Designing a minibinder against a DUF4176 protein

The target is a DUF4176 domain-containing protein from Eubacteriales.

Target sequence: MKLYPIGTIVHLKGIAHPIMIIGFYQVYEEKVYEYVGVPYPTGIVSTNSMMAFRPPLIEALLAKGYEDENAKKLDRAMDRIVSGISAMHKKEAV

The starting binder has 70 residues: SKSLKERTIDSMKEVIELMEKDEKKIEQYVERLRQAKNADELFAEFLRILTEIAEESYRKAGIKVIPLNN

This is the structural model for those sequences.
């Protein structure tokens, strides 16, 4: 699944201020969250201002972040890594 | 043929290569990944490696690493 690059600014459902994407693939309570975000424009005010969210929470794109070949390589590789880890979990459960 | 773990490590190596150019270090990182016993250990080790590469680059540049704590 193709994700927006870091630096992308979005509106999320139920949050009055925009969110800027700063990272990817946070696992919390055995659930995968594809995005890590911070409030825009204040950024990282403290570690408690950071949050994880999943793509369906996005209701609007305000600005797409910088996307070069390295960003595309990372996105493709992380997709394979997360898929591989998930498949290994399934084999371990058997 | 390549196992699921080996293919996952190949993909992790691609990400490591975005941040590290020293082939000897890259092979050392890959060997650490091979030592992981399960999926959780493998992913945790991958994240540790990425963190170590970043911290070393700051150290080499003489930049003070300031932890962000709650």
């Amino acid at each position: 699944m193709k994700l927006y690059p870091i630096g992308t600014i979005v509106h999320l459902k139920g949050i009055a201020h925009p969110i800027m994407i700063i990272g990817f693939y946070q696992v919390y309570e055995e659930k995968v969250y594809e995005y890590v975000g911070v409030p825009y424009p204040t950024g990282i005010v403290s570690t408690n201002s950071m949050m994880a969210f999943r793509p369906p929470l996005i209701e609007a794109l305000l600005a797409k972040g910088y996307e070069d070949e390295n960003a595309k390589k990372l996105d493709r590789a992380m997709d394979r890594i997360v898929s591989g880890i998930s498949a290994m979990h399934k084999k371990e459960a058997v | 043929s390549k196992s699921l773990k080996e293919r996952t490590i190949d993909s992790m190596k691609e990400v490591i290569e975005l941040m590290e150019k020293d082939e000897k270090k890259i092979e050392q990182y890959v060997e650490r990944l091979r030592q992981a016993k399960n999926a959780d250990e493998l992913f945790a080790e991958f994240l540790r490696i990425l963190t170590e590469i970043a911290e070393e680059s700051y150290r080499k540049a003489g930049i003070k690493v300031i932890p962000l704590n709650n």

The site lies mainly along a helical stretch of the target, where hydrophobic Leu74, Met78, Ile81, Ile85 and Met88 run beside polar Arg80, His89 and Glu92. The binder meets it with its first and third helices. All structures and binding outcomes here are computed predictions, not laboratory measurements.

Problem: Trial 1 makes Q28E in the binder's second helix and L47P in its third. Neither original residue steadily touches the target. How is the variant predicted to fare against the starting design?

Solution: It fares better, and both substitutions are carried forward. Neither new residue makes steady contact. Binder Thr8 gains target Ile81, while binder Leu4 and Leu18 lose target Met88 and Lys73, respectively. Proline may reshape the third helix, but the contacts do not explain the gain.

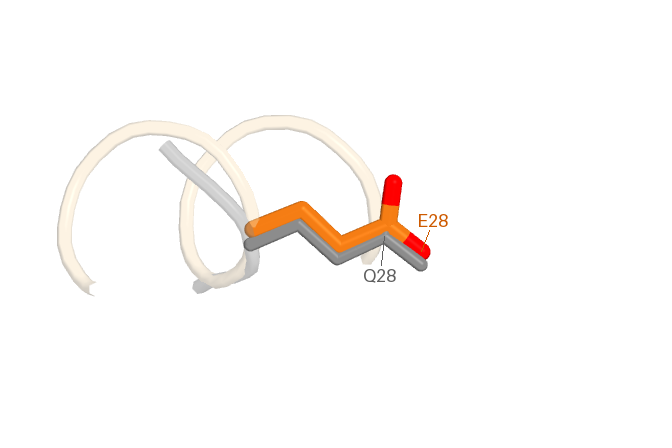
Q28E, with no target residue near enough to draw; close-ups show old side chains in gray, new ones in orange and target residues in blue. In every panel, a dashed line is a polar contact in that particular model; the text counts only contacts that most of the models share.

Problem: Trial 2 makes V15L and D40I. Binder Val15, in the first helix, rests on target Leu74, and binder Asp40, in the third, hydrogen-bonds to target His89. Does the pair improve complementarity?

Solution: No, predicted binding worsens. The new leucine reaches target Leu74, Ala77 and Met78, but binder Leu18 loses target Asn70 and Leu74, and binder Phe46 loses target Met78. The isoleucine meets target His89 without a hydrogen bond. Crowding or the missing bond could be responsible.

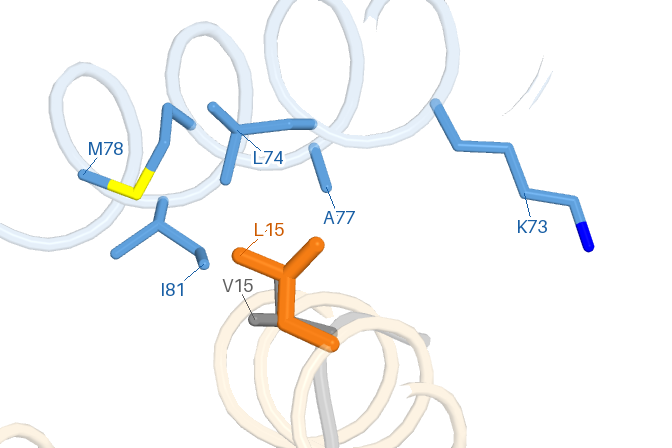
V15L beside target Lys73, Leu74, Ala77, Met78 and Ile81.

Problem: Trial 3 makes E14Q and L18Y in the first helix. Binder Glu14 forms a salt bridge with target Arg80, and binder Leu18 lies against target Asn70 and Leu74. Is an improvement on the best design so far predicted?

Solution: No, a large step backward. The salt bridge becomes a hydrogen bond, the tyrosine keeps only target Asn70, and binder Thr8 loses target Ile81. Both charge pairing and hydrophobic packing may matter here.

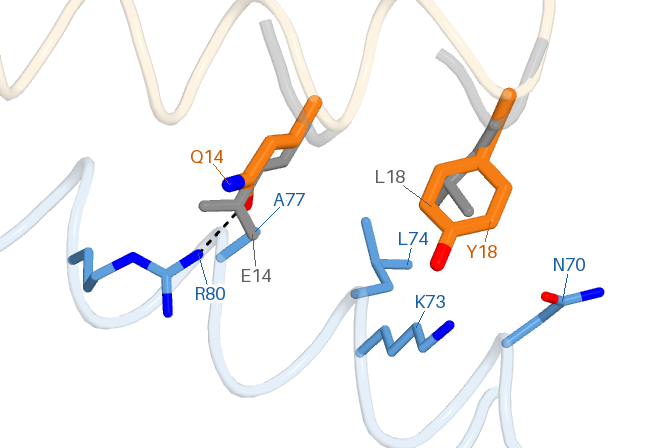
L18Y and E14Q with target Asn70, Leu74 and Arg80.

Problem: Trial 4 makes A39Y and N69H. Binder Ala39, in the third helix, sits against target Met88 and His89, with a backbone hydrogen bond to Glu92. Binder Asn69, in a loop, grazes target Thr47. How does the variant fare?

Solution: It is predicted to fare far worse, and cannot be placed reliably on the target. Tyrosine may be too bulky for the alanine's space, though there are no dependable contacts to confirm this.

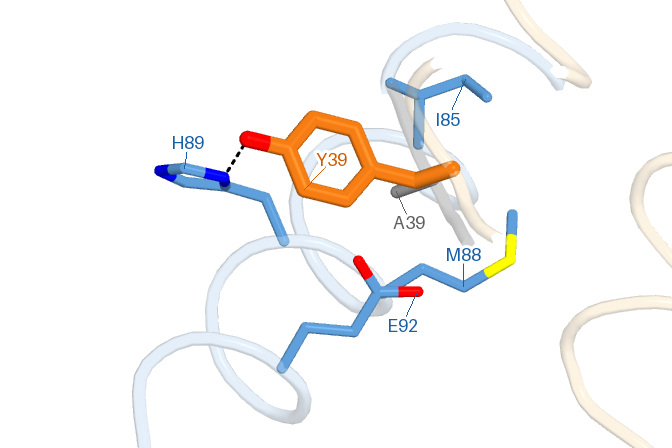
A39Y with target Ile85, Met88, His89 and Glu92.

Problem: Trial 5 makes E14W and F46Q. Binder Glu14 pairs with target Arg80, while binder Phe46, in the third helix, covers target Met78 and Ile81. Do the surfaces fit better?

Solution: No, predicted binding worsens greatly. Tryptophan lies on target Lys73, Arg76 and Ala77, but the salt bridge goes, as does binder Ser11's hydrogen bond to target Arg80. Glutamine only brushes target Ile81. The new packing probably cannot repay these losses.

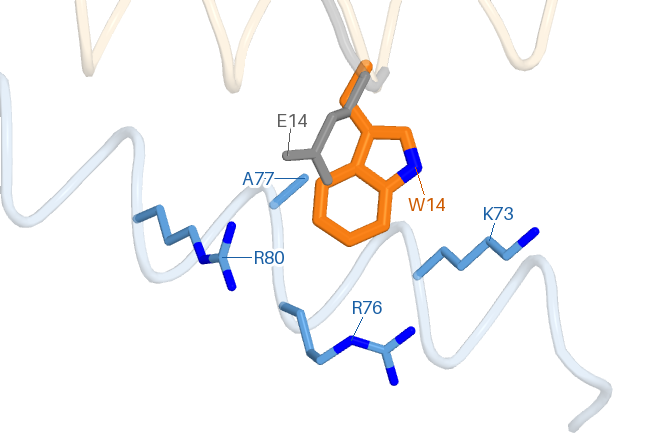
E14W beside target Lys73, Arg76, Ala77 and Arg80.

Problem: Trial 6 combines L18Y with N38D. Binder Leu18 contacts target Asn70 and Leu74, and binder loop residue Asn38 skims target Met88 and Glu92. Is this predicted to improve on the best design so far?

Solution: No, it is a major setback. Aspartate keeps the same faint contacts, and tyrosine again loses target Leu74. The repetition suggests that leucine suits this hydrophobic spot better, although L18Y is not tested alone.

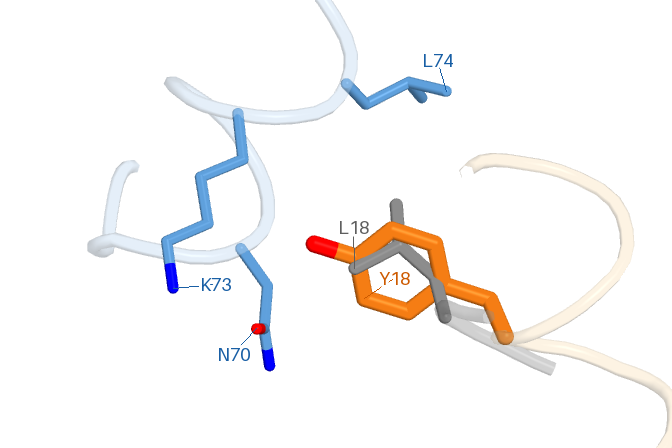
L18Y near target Asn70, Lys73 and Leu74.

Problem: Trial 7 makes M12I and L42I. Binder Met12, in the first helix, touches target Ile81, and binder Leu42, in the third, touches target Ile85 and Met88. How does the variant compare?

Solution: It is predicted to fare worse. Both isoleucines keep those partners and binder Leu4 gains target Met88, but binder Thr8 and Phe43 lose target Ile81. Isoleucine branches close to the backbone, which may disturb neighboring packing.

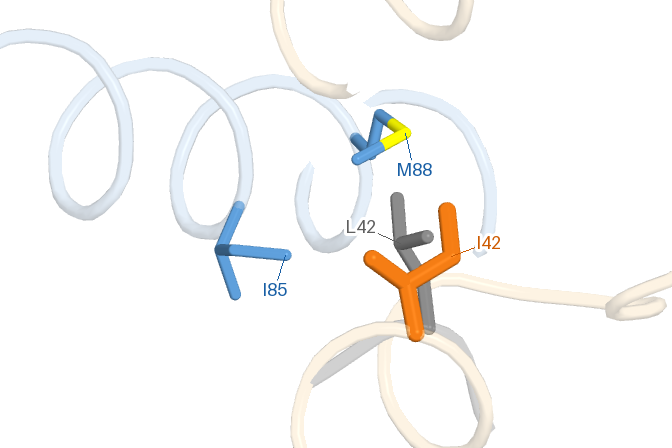
L42I against target Ile85 and Met88.

Problem: Trial 8 makes A39V and F43R in the third helix. Binder Ala39 meets target Met88, His89 and Glu92, and binder Phe43 covers target Val27, Ile81 and Ile85. Does complementarity improve?

Solution: No, modelled binding is far worse. Valine adds packing against target Ile85 and Glu92, but arginine retains only Ile85. Binder Leu4 and Thr8 gain target Met88, while Thr8 loses target Ile81 and Ile85, and binder Leu42 also loses the latter. A charge on this hydrophobic patch is a likely cause, though valine may contribute.

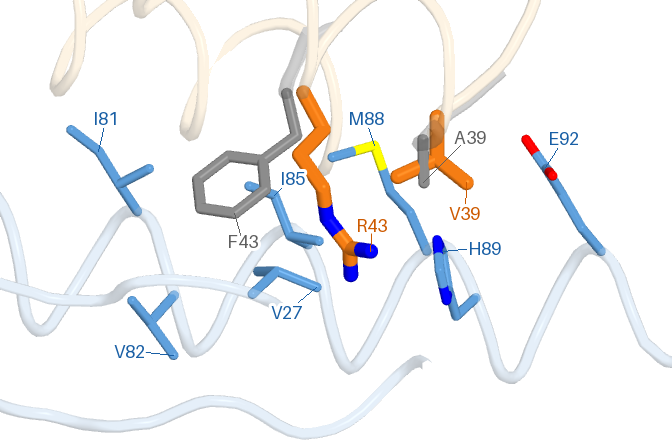
A39V and F43R with target Val27, Ile81, Ile85, Met88, His89 and Glu92.

Problem: Trial 9 makes the loop substitutions N38Y and N69S. Binder Asn38 lightly touches target Met88 and Glu92, as binder Asn69 does target Thr47. Is an improvement expected?

Solution: No, a step backward. Tyrosine settles against target Glu92, and serine still grazes target Thr47. These contacts offer no clear explanation.

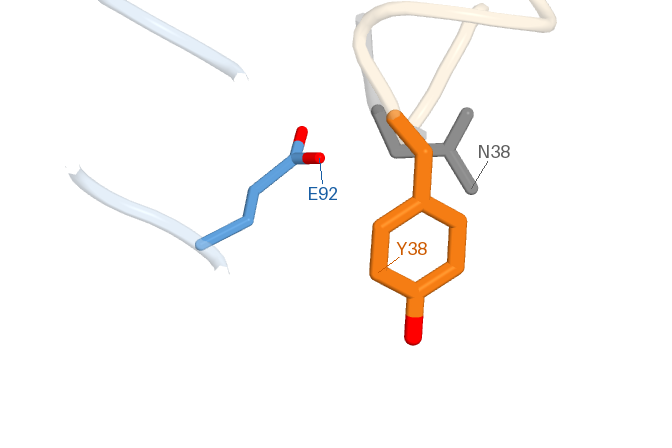
N38Y beside target Glu92.

Problem: Trial 10 makes K60N in the third helix and I66K in a loop. Neither original residue has a lasting target contact. How does the variant fare against the best design so far?

Solution: It is predicted to fare better, and both substitutions are carried forward. The new residues also lack steady contacts, so the interface does not explain the result. A polar loop residue might suit the solvent better, but neither substitution can be credited separately.

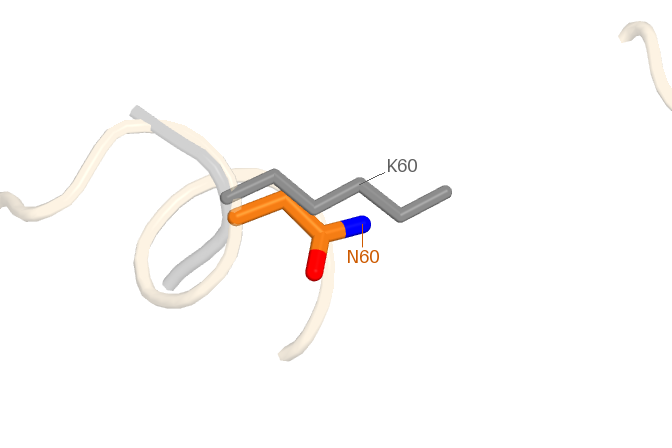
K60N, with no target residue close enough to show.

Problem: Trial 11 makes L42A and N69T. Binder Leu42 rests on target Ile85 and Met88, and binder Asn69 brushes target Thr47. Does the fit improve?

Solution: No, predicted binding worsens sharply. Alanine makes no steady contact, while threonine keeps the faint loop contact. Binder Ala39 loses target His89, although binder Thr8 gains target Met88. Shortening the leucine probably leaves a hydrophobic gap.

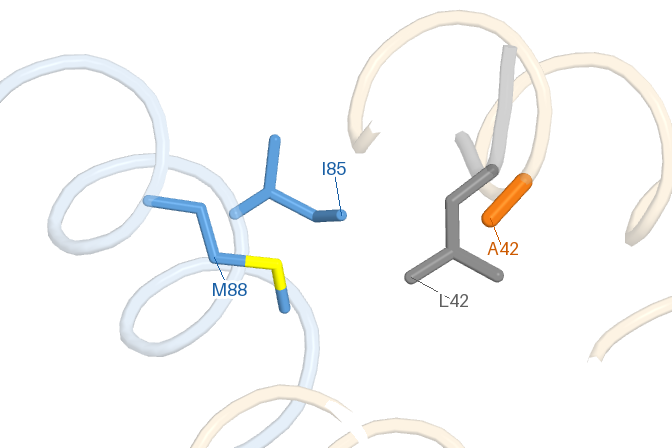
L42A with target Ile85 and Met88.

Problem: Trial 12 makes L4F and A39M. Binder Leu4, early in the first helix, touches target Ala87 and Met88, and binder Ala39 meets target Met88, His89 and Glu92. Is this predicted to be an advance?

Solution: No, it falls far behind, with no trustworthy bound arrangement. Both substitutions add bulk near target Met88, so crowding is plausible but unconfirmed.

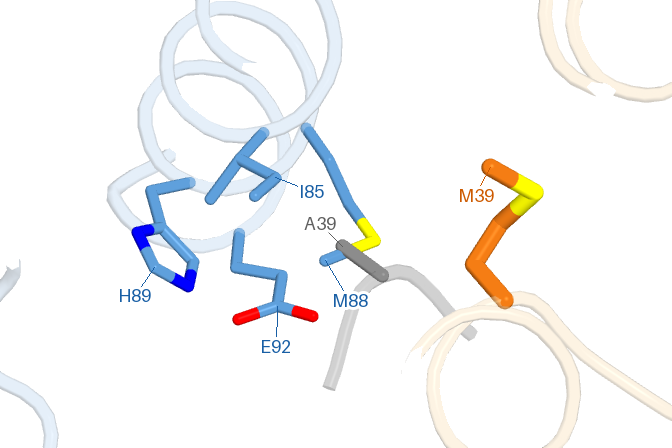
A39M with target Ile85, Met88, His89 and Glu92.

Problem: Trial 13 makes S11D and Y58L. Binder Ser11, in the first helix, hydrogen-bonds to target Arg80 and touches Ile81. Binder Tyr58, in the third, has no steady target contact. How does the variant fare?

Solution: It fares about equally in the prediction and is not kept. Aspartate touches both target residues and forms a salt bridge with Arg80, while leucine makes no steady contact. One polar interaction seems to stand in for another.

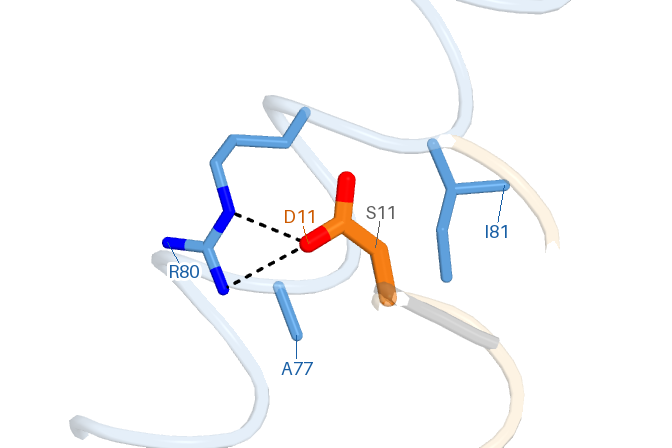
S11D beside target Ala77, Arg80 and Ile81.

Problem: Trial 14 makes I63L and L68P in the binder's terminal loop. Binder Ile63 has no steady target contact, and binder Leu68 skims target Thr47. Does complementarity improve?

Solution: No, predicted binding is essentially unchanged, and the best design so far stays. Contacts are also unchanged, suggesting that these side chains contribute little to the interface.

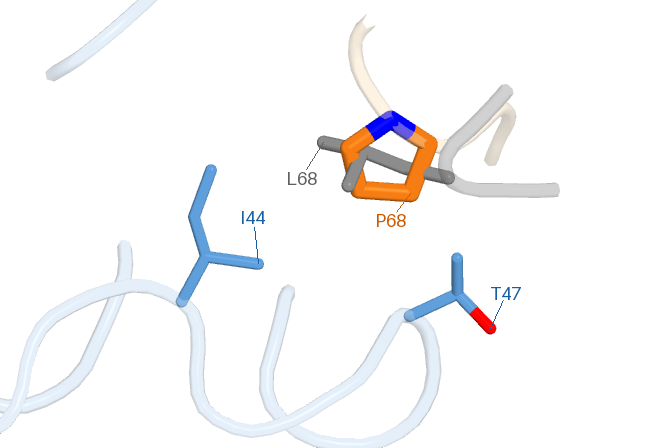
L68P near target Ile44 and Thr47.

Problem: Trial 15 makes L42W and L68H. Binder Leu42 lies against target Ile85 and Met88, and binder Leu68 just reaches target Thr47. Is an improvement predicted?

Solution: No, a large step backward, and the binder's placement becomes uncertain. Tryptophan may overfill the leucine's space, although an effect of the histidine cannot be excluded.

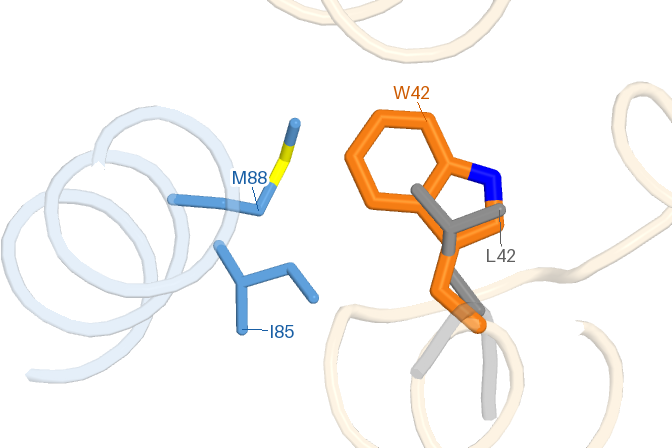
L42W with target Ile85 and Met88.

Problem: Trial 16 makes A39S and L42M. Binder Ala39 meets target Met88, His89 and Glu92, and binder Leu42 contacts target Ile85 and Met88. How does this compare with the best design so far?

Solution: It is predicted to fare about equally and is not adopted. The old contacts persist, and serine adds target Ile85 and a further hydrogen bond to Glu92. Binder Thr8 gains target Gly84 and Met88, and binder Met12 gains target Ile85. Small serine and flexible methionine probably fit the existing space, yet extra contacts bring no clear benefit.

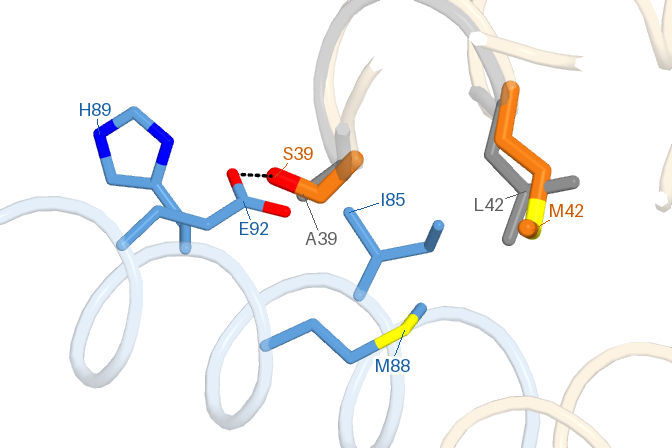
A39S and L42M with target Ile85, Met88, His89 and Glu92.

Problem: Trial 17 makes K5E and V15L in the first helix. Binder Lys5 leans on target Met88, and binder Val15 on target Leu74. Do the surfaces match better?

Solution: No, computed binding is far worse. Glutamate keeps target Met88. Leucine again spreads over target Leu74, Ala77 and Met78, while binder Leu18 and Phe46 lose the same contacts as in trial 2. It probably displaces its neighbors, and the charge reversal may add a cost.

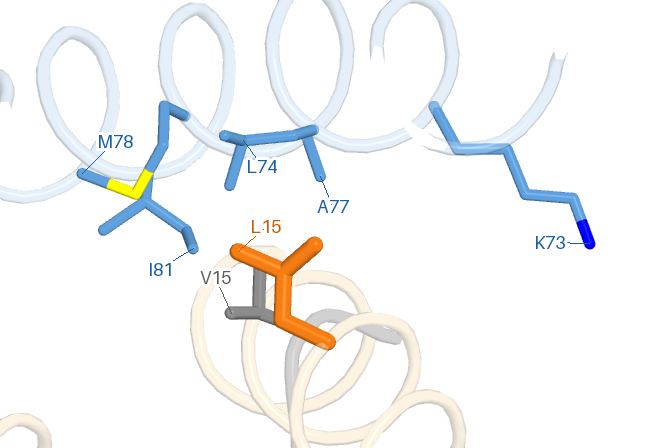
V15L among target Leu74, Ala77, Met78 and Ile81.

Problem: Trial 18 makes S11Q and L42I. Binder Ser11 hydrogen-bonds to target Arg80 and touches Ile81, and binder Leu42 meets target Ile85 and Met88. Is the variant expected to be an improvement?

Solution: No, a step backward. Both positions keep their partners, but the hydrogen bond disappears, along with binder Glu14's salt bridge to target Arg80. The longer glutamine may disturb that pairing, and isoleucine may again fit less well.

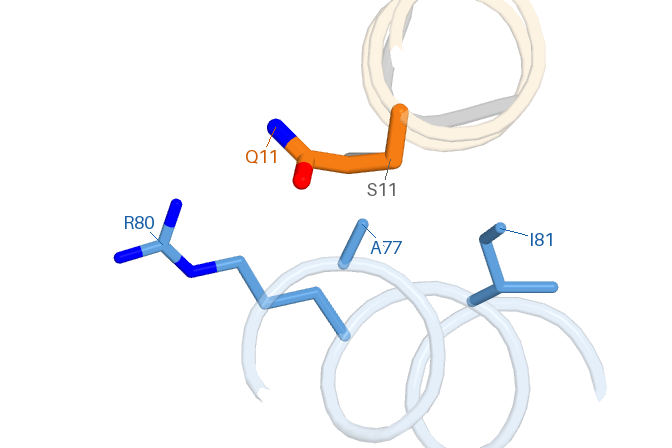
S11Q beside target Ala77, Arg80 and Ile81.

Problem: Trial 19 makes M12R and V15L. Binder Met12 rests on target Ile81, and binder Val15 on target Leu74. How does the variant fare?

Solution: It is predicted to fare far worse, with no dependable position on the target. A charge facing hydrophobic surface may compound the crowding suspected for V15L.

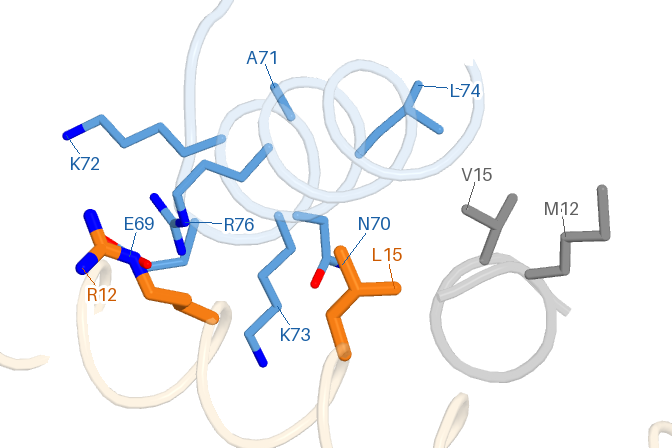
M12R and V15L, with the variant laid onto the earlier design's pose, near target Asn70, Lys73, Leu74 and Arg76.

The best design overall comes from trial 10 and carries Q28E, L47P, K60N and I66K. It is predicted to be far better than the start, with a confidently modelled interface, although none of these substitutions steadily touches the target.

Final sequence: SKSLKERTIDSMKEVIELMEKDEKKIEEYVERLRQAKNADELFAEFPRILTEIAEESYRNAGIKVKPLNN

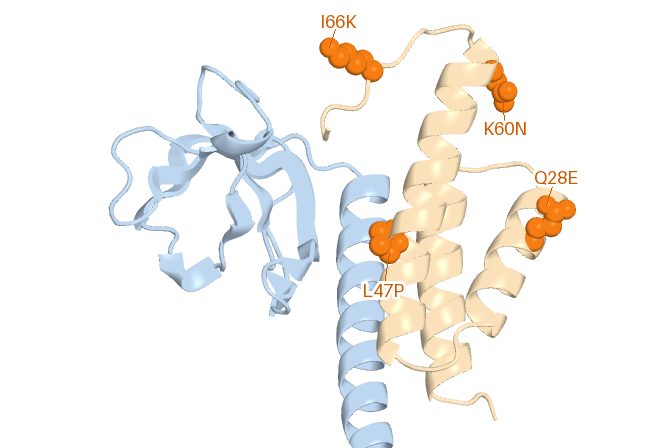
The final complex, with the target pale blue, the binder pale orange and side chains that differ from the start as orange spheres.

The predictions favor a binder that covers the target's hydrophobic strip from Leu74 to Met88 with closely sized side chains. On the binder, that means aromatic Phe43 and Phe46, hydrophobic Leu4, Met12, Val15 and Leu18, leucine or methionine at 42, and small alanine or serine at 39. Along the polar edge, they favor binder Glu14 and serine or aspartate at 11 facing target Arg80, with binder Asp40 hydrogen-bonded to target His89.

Because substitutions come in pairs, individual lessons remain inferences. Still, the predictions argue against extra bulk at binder positions 15, 18 and 39, against alanine, isoleucine or tryptophan at 42, against charged or polar replacements at 12, 43 and 46, and against disrupting the salt bridge to target Arg80.